# A nanobody against an arsenic resistance operon regulator

An arginine on one helix of the target, an arsenic resistance operon regulator from Gammaproteobacteria, met the starting nanobody through charge, packing and its own backbone. The structures and binding effects described here were all computed, and only experiments could confirm them.

Target sequence: MADLTPVMLCKCLADDTRLSAVMLLSRFGEVCVCDLVSALSLPQSTVSRHLAQLRSCGIVQDRRAGQWVHYRLSETMPDWAFAVISQLTGAAAASRGALLKRAANCC

Starting nanobody: QWQLVESGGGLVQAGGSLRLSCTASGFPFTRHNFGWYRQTAGNEREWVAFINIGGGTEYADSVKGRFTISRDNAKNTVYLQMNSLKPEDTAVYYCAARSVFRAGFSWGQGTPVTVSS

Backbone model:
């Protein structure tokens, strides 16, 4: 897997949907795709595409449990990237209250 | 061994203040989000406040402006400053932790708070 660079991290997070997904994962730990779709209130194909981009960057990883796919933050993410994500998701939560309320019902 | 230990609960008159503490040990504190929940007899636990790994905070509408959650990563401790307490704030208060990498909560034992009129 290619090493994550600061530019790659910024590019991968430069989207409201991807930032919101990362915020949800950091808040709830591991979340199934169906719950992410519900919380984000977007079509499943749109959410899946953004999750695939995040996975390609090395920010998230998936886990299959039967027919269900779950996502979580990558434990192999370098410490500097984790620190950036921590600050960004802290800031992002201030404007995403409705999204967090929907996610609390499933997570 | 993972541990969350709450302290600081007690009896206080309406309008008063209390500060709850939750000290964590046996795990990587800076990789966890924390929350405070409260429970009255016969009811499910009610969410009160949340603080993420980056310091971002969220509050239930019933406590906004009166309660403040904070964390001190050097002391592995989460706080809940409760001001302008009302009798309806009477409950057992629980600290909860969730890893940013895994679902599920770890819970403390709870600390009772009684607010008298």
């Amino acid at each position: 897997m290619a090493d994550l660079t600061p530019v790659m991290l910024c590019k991968c997070l430069a989207d409201d949907t991807r930032l919101s997904a990362v915020m949800l994962l950091s808040r709830f730990g591991e979340v199934c795709v169906c719950d992410l779709v519900s919380a984000l209130s977007l079509p499943q194909s749109t959410v899946s595409r953004h999750l695939a981009q995040l996975r390609s960057c090395g920010i998230v990883q998936d886990r299959r449990a039967g027919q269900w796919v779950h996502y979580r933050l990558s434990e192999t993410m370098p410490d500097w990237a984790f620190a950036v994500i921590s600050q960004l998701t802290g800031a992002a939560a201030a404007s995403r209250g409705a999204l967090l309320k929907r996610a609390a019902n499933c997570c | 061994q993972w541990q969350l230990v709450e302290s600081g609960g007690g009896l206080v008159q309406a309008g008063g203040s209390l500060r709850l503490s939750c000290t964590a040990s046996g795990f990587p504190f800076t990789r966890h989000n924390f929350g405070w929940y409260r429970q009255t007899a016969g009811n499910e636990r009610e969410w009160v406040a949340f603080i993420n790994i980056g310091g971002g905070t969220e509050y239930a509408d019933s406590v906004k402006g009166r309660f403040t959650i904070s964390r001190d990563n050097a002391k592995n401790t989460v706080y809940l400053q409760m001001n302008s307490l009302k009798p309806e704030d009477t409950a057992v208060y629980y600290c909860a932790a969730r890893s940013v990498f895994r679902a599920g909560f770890s819970w403390g034992q709870g600390t009772p708070v009684t607010v008298s009129s």

Numbering runs sequentially along each chain and follows no antibody scheme. That arginine, target Arg27, was contacted by binder Asn33 in CDR1 and by Phe50 and Glu58 in CDR2. All three CDR loops reached target Phe82 on another helix, and CDR3 also covered a strand containing target Leu73. Each design carried one binder mutation and was compared with the parent, the best design up to that point.

## The CDR3 rim and the Phe82 helix

A103N gave an amide to binder Ala103, which had only grazed target Phe28, Gly29 and Glu30. Predicted affinity showed no real departure from the parent, and the mutation was not kept. Asn103 lay against Glu30 and hydrogen-bonded to its backbone. The new bond may only have repaid the cost of stripping water from the polar groups.

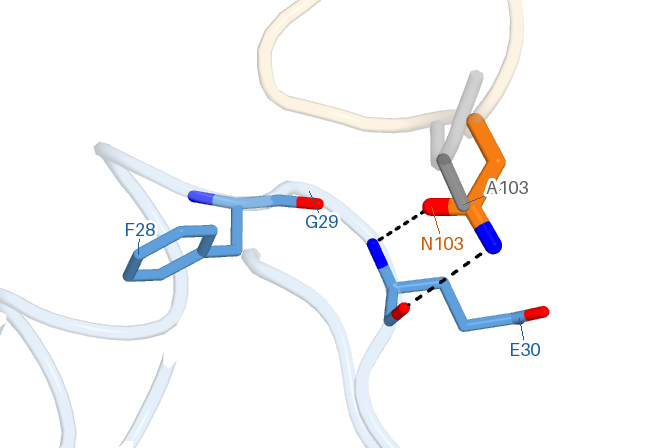
A103N is shown with the old side chain in gray, the new one in orange, and target Phe28, Gly29 and Glu30 in blue. Only one of the repeated predictions is pictured each time, with dashes for its possible hydrogen bonds; the discussion ignores those that don't recur across predictions.

R102N removed the charge of binder Arg102, which sat near the likewise positive target Arg72. In the presence of this mutation, modelled binding appeared diminished. No reliable pose emerged, so contacts could not explain the loss. Any relief from repulsion was perhaps outweighed by weaker attraction to nearby acidic residues on the target.

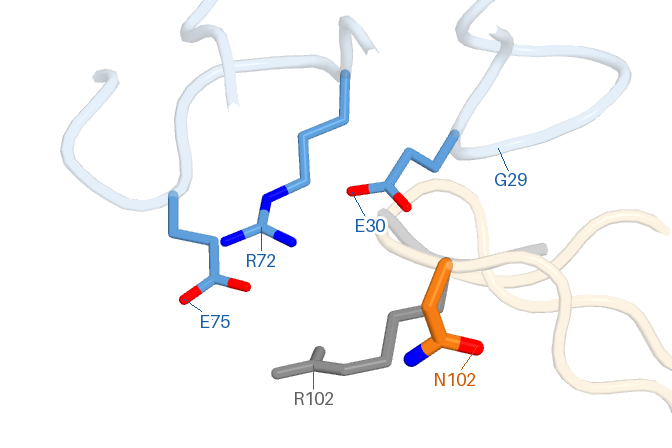
R102N is shown with target Gly29, Glu30, Arg72 and Glu75.

I53D put a carboxylate in place of binder Ile53, a CDR2 residue resting on target Phe82 and Ser86. With it, the nanobody was expected to bind far less avidly. The complex could not be modelled with confidence, but a charge pressed against a phenyl ring would probably lose its water without gaining a partner.

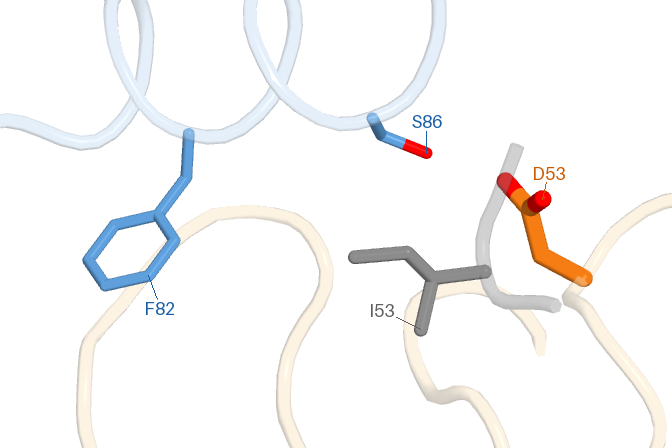
I53D is shown with target Phe82 and Ser86.

R102K exchanged the binder arginine near target Arg72 for another long, basic residue. The calculation suggested essentially unchanged binding, and arginine stayed. Lys102 merely brushed target Phe28, Gly29 and Glu30. Since lysine served where asparagine had not, positive charge or reach seemed more important than the guanidinium group itself.

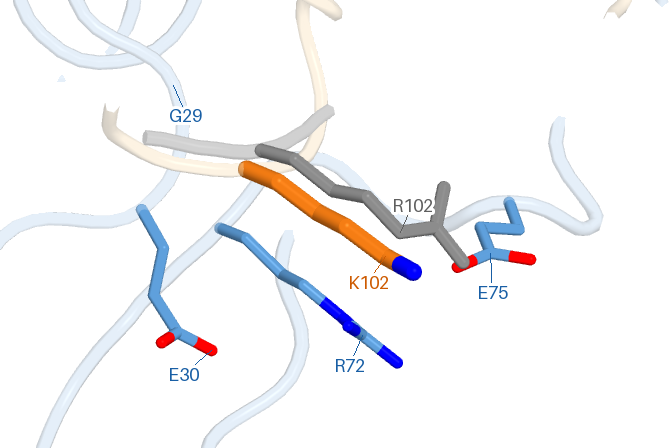
R102K is shown with target Gly29, Glu30, Arg72 and Glu75.

## Around target Arg27 and Phe28

R98K made the same exchange at binder Arg98, which lay against target Phe28 from CDR3. Once it was introduced, the nanobody was predicted to be neither tighter nor weaker, and the parent stood. Lys98 kept the packing and hydrogen-bonded to the Phe28 backbone. Either residue could apparently supply an aliphatic stem for the ring and a donor for nearby carbonyls.

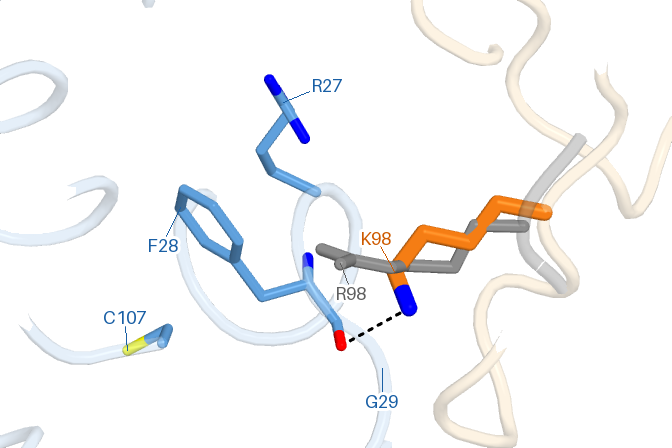
R98K is shown with target Arg27, Phe28 and Gly29.

F50A cut binder Phe50, whose ring leaned on target Arg27, down to a methyl group. Modelled with the target, the variant was seemingly a weaker binder. Its placement was uncertain. Aromatic faces associate favorably with arginine side chains, so the loss of that surface was a plausible cause.

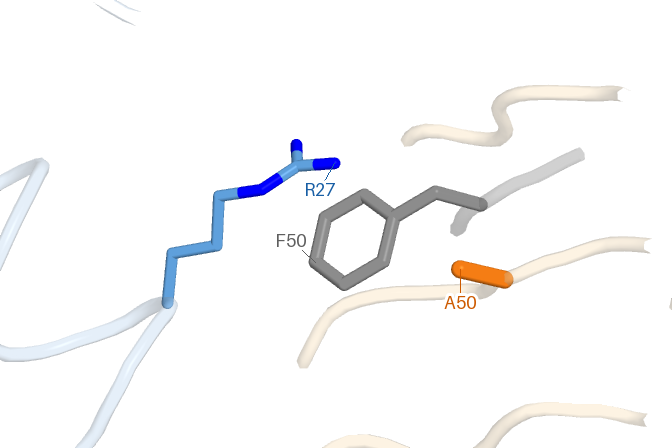
F50A is shown with target Arg27.

N52D converted the amide of binder Asn52, a CDR2 residue in faint contact with target Thr89 and Gly90, into an acid. Predicted affinity improved, and this design became the parent. Asp52 formed a salt bridge with target Arg27. Because the two side chains are nearly identical in shape, the gain most likely came from charge.

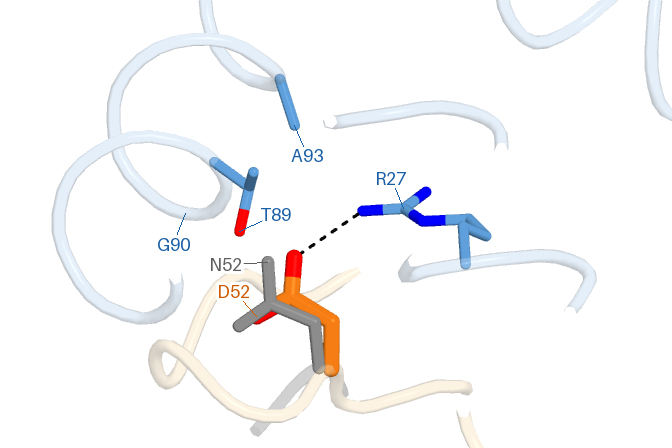
N52D is shown with target Arg27, Thr89, Gly90 and Ala93.

G54F added a large side chain at binder Gly54, which skimmed target Ser86 and Gln87. In its presence, computed binding appeared greatly diminished. No dependable structure was obtained. The ring may have found no room against the target helix, or the CDR2 turn may have needed backbone angles that glycine adopts most easily.

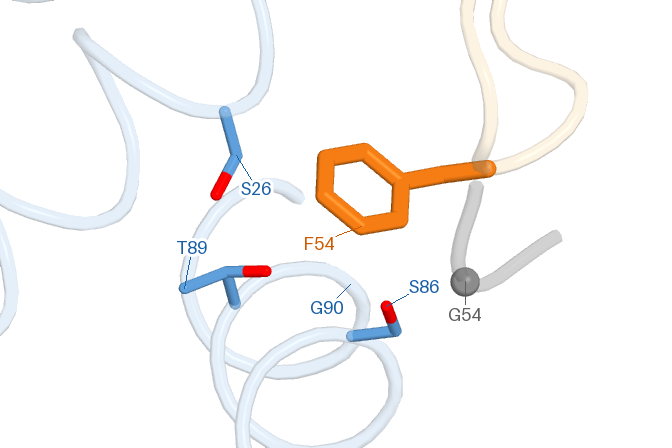
G54F is shown with target Ser26, Ser86, Thr89 and Gly90.

R98E reversed the charge of binder Arg98, which in this parent both touched target Phe28 and hydrogen-bonded to the Arg27 backbone. With this mutation, the nanobody was predicted to bind much less avidly. The pose was unresolved, but a carboxylate cannot donate a hydrogen bond and is poorly suited to the carbonyls at the end of a helix. Together with the tolerance of lysine, this pointed to a need for a cation.

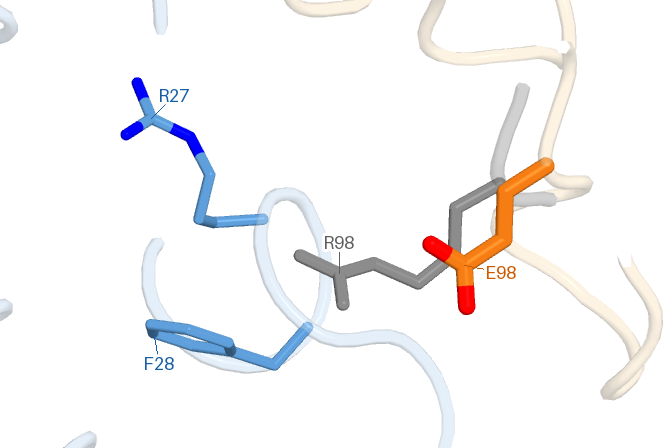
R98E is shown with target Arg27 and Phe28.

## The Leu73 strand

F101Y added a hydroxyl to binder Phe101, which stretched from CDR3 across target Leu73, Ser74 and Glu75. The calculation suggested better binding, and the mutation was carried forward with N52D. Tyr101 still rested on Leu73 and Glu75, while the Ser74 contact and the bond from binder Asn33 to the target Arg27 backbone disappeared. These changes did not explain the gain, although a hydroxyl might suit the partly polar surroundings.

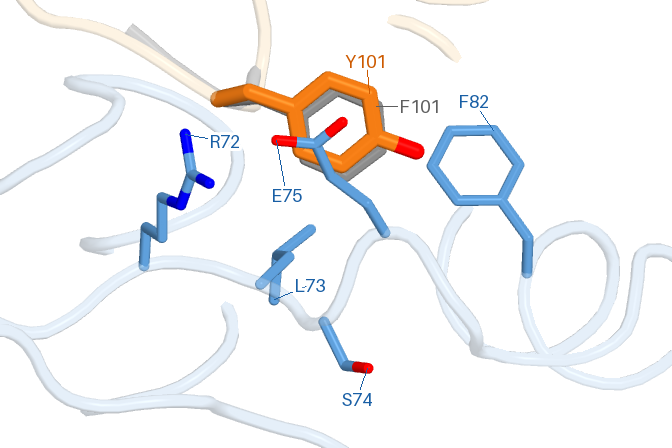
F101Y is shown with target Leu73, Ser74, Glu75 and Phe82.

V100I enlarged binder Val100, nestled among target Ser26, Leu73 and Phe82, by one carbon. Once it was introduced, the nanobody became a far weaker binder in the prediction. Ile100 touched the same residues, and binder Asn33 even regained its bond to the target Arg27 backbone. The contacts thus left the loss unexplained; possibly valine already filled the available space.

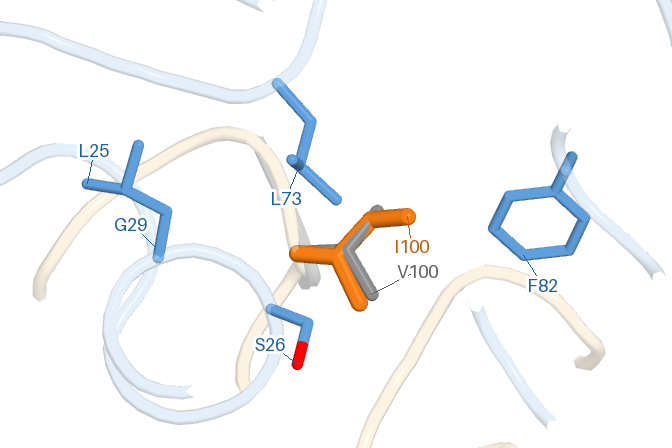
V100I is shown with target Leu25, Ser26, Leu73 and Phe82.

## The CDR2 face

E58D shortened binder Glu58, a salt-bridge partner of target Arg27. The modelled variant was seemingly no different as a binder, and glutamate was retained. Asp58 made no lasting contact with the target, while binder Asn33 recovered its bond to the Arg27 backbone. The direct bridge seemed dispensable, perhaps because a nearby negative charge still attracted the arginine.

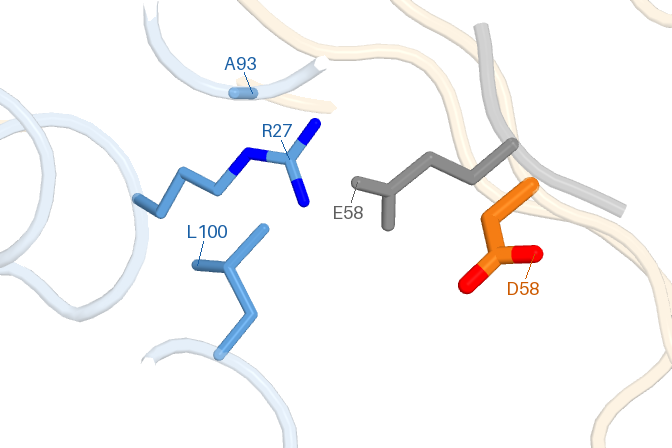
E58D is shown with target Arg27, Ala93 and Leu100.

E58L replaced the same bridging glutamate with a hydrocarbon side chain. Predicted affinity declined from that of the parent. Leu58 scarcely reached target Arg27 and Leu100, though the binder's Asn33 bond again returned. Aspartate and leucine had both given up the bridge, so the difference between them probably lay in charge or polarity.

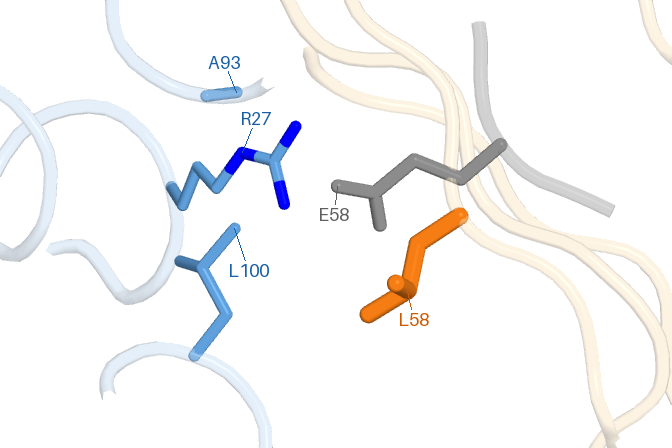
E58L is shown with target Arg27, Ala93 and Leu100.

F50E placed an acid where the ring of binder Phe50 had covered target Arg27. In the presence of this mutation, computed binding appeared reduced. Glu50 made only glancing contact with Arg27, and binder Arg98 lost its hydrogen bond to that residue's backbone. As with alanine, the missing ring was the likely cause, and an opposite charge did not make up for it.

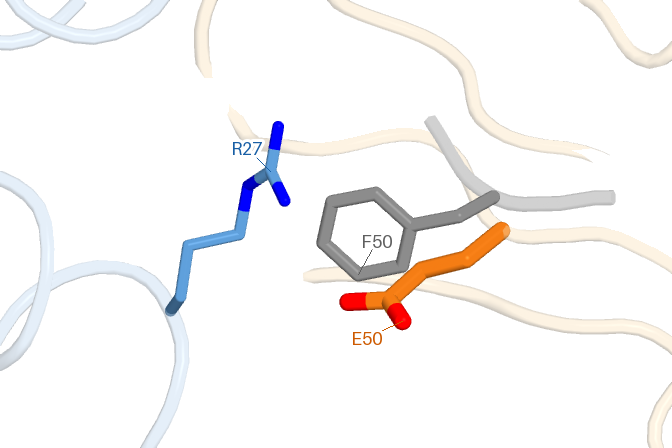
F50E is shown with target Arg27.

I53V trimmed one carbon from binder Ile53 where it met target Phe82 and Ser86. With it, the nanobody was expected to bind more avidly, and this design became the parent. Val53 had the same partners, so the contacts offered no clear reason. Given the result with aspartate, the position seemed to prefer a nonpolar group, with the smaller one perhaps fitting more comfortably.

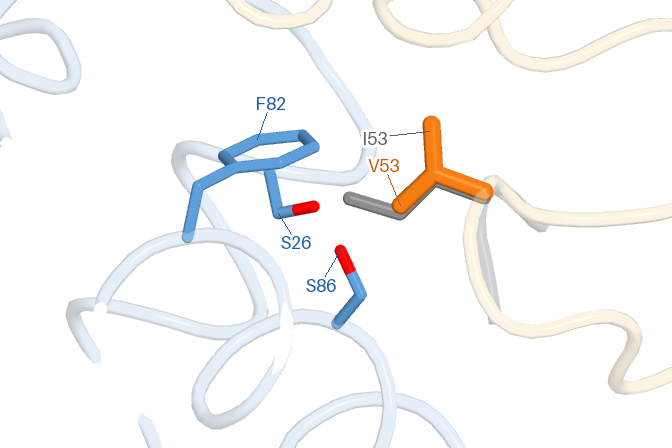
I53V is shown with target Ser26, Phe82 and Ser86.

## CDR3 and the charged edges of the site

Y101R substituted a flexible cation for binder Tyr101, which lay over target Leu73 and Glu75. The calculation suggested much poorer binding, and it gave no trustworthy pose. Although arginine could in principle pair with Glu75, this surface probably needed the broad ring shared by phenylalanine and tyrosine.

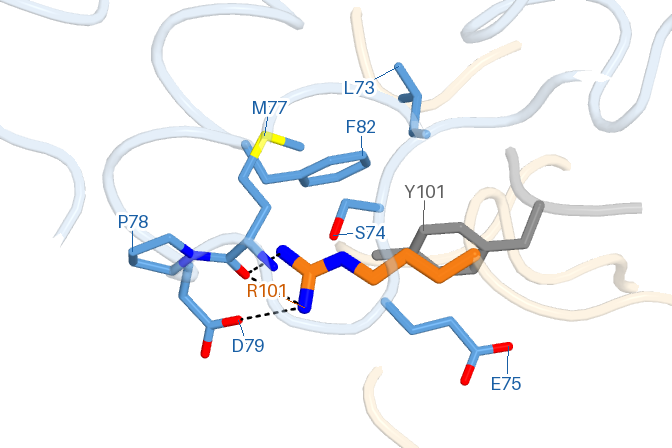
Y101R is shown with target Leu73, Glu75, Asp79 and Phe82.

S99F introduced a bulky ring at binder Ser99, which lightly touched target Gly29. The nanobody then became a much weaker binder by prediction. Phe99 still only grazed Gly29. Binder Arg31 gained a hydrogen bond to the target Met77 backbone, and the binder Tyr101 backbone gained one to target Arg72, but binder Val100 came away from target Leu73. The ring may have distorted CDR3, costing packing that the new bonds could not replace.

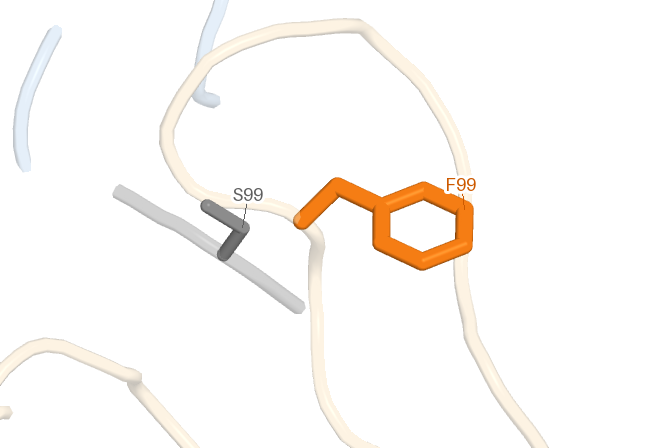
S99F is shown with no target residue close enough to be drawn.

R102G removed the side chain of binder Arg102, which remained near target Arg72 and in this parent formed a salt bridge with target Glu75. Modelled in the complex, the variant was seemingly a far weaker binder. Gly102 hardly contacted target Phe28, Gly29 and Glu30. The binder Tyr101 backbone gained a bond to Arg72, while binder Arg98 lost its bond to the target Arg27 backbone. Loss of charge would fit the asparagine and lysine results, and glycine may also have loosened the loop.

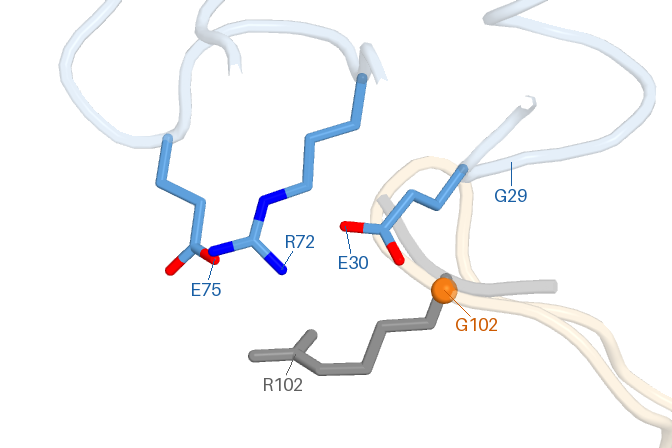
R102G is shown with target Gly29, Glu30, Arg72 and Glu75.

E58D, now in the parent carrying Val53, again shortened the binder glutamate paired with target Arg27. Predicted affinity stayed close to that of the parent, which was kept. Asp58 again held no stable contact, supporting the inference that an acid near the arginine was enough.

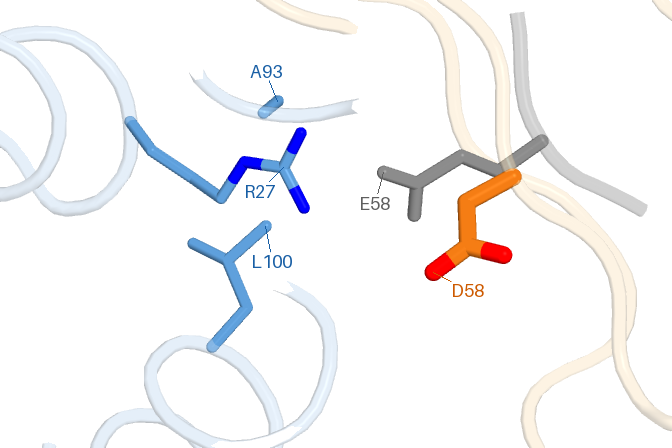
E58D is shown with target Arg27, Ala93 and Leu100.

## The whole interface

The best design of the series combined N52D, I53V and F101Y. It was predicted to bind far better than the starting nanobody, and its interface was modelled with confidence.

Final sequence: QWQLVESGGGLVQAGGSLRLSCTASGFPFTRHNFGWYRQTAGNEREWVAFIDVGGGTEYADSVKGRFTISRDNAKNTVYLQMNSLKPEDTAVYYCAARSVYRAGFSWGQGTPVTVSS

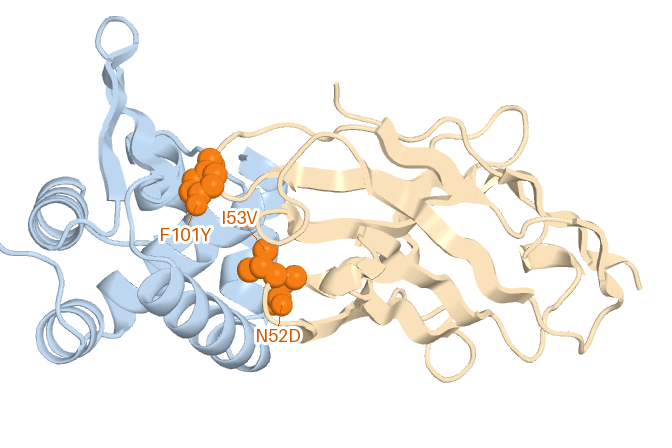
The final complex is shown with the target in pale blue, the binder in pale orange, and the side chains changed by N52D, I53V and F101Y as orange spheres.

Around target Arg27, the predictions favored an aromatic ring at binder position 50 and acids at 52 and 58. The Asp52 salt bridge was not among the final model's contacts, so its benefit may reflect general electrostatic attraction. A basic residue at binder position 98 suited target Phe28, while binder Asn33 held the backbone of target Ser26.

Across target Phe82 and Leu73, the favored binder had compact valines at 53 and 100 and an aromatic residue, preferably tyrosine, at 101. Binder Gly54 bonded through its backbone to target Gln87, and a long cation was favored at 102, near target Glu75. Binder Arg31 paired with target Asp79 and lay against Phe82, but was never varied.

The predictions disfavored bulky rings at binder positions 54 and 99, even one extra carbon at 100, acids at 50, 53 and 98, arginine at 101, and loss of charge at 58 or 102. Overall, they favored a binder that fitted the target's nonpolar patch without overfilling it and placed complementary charges around it.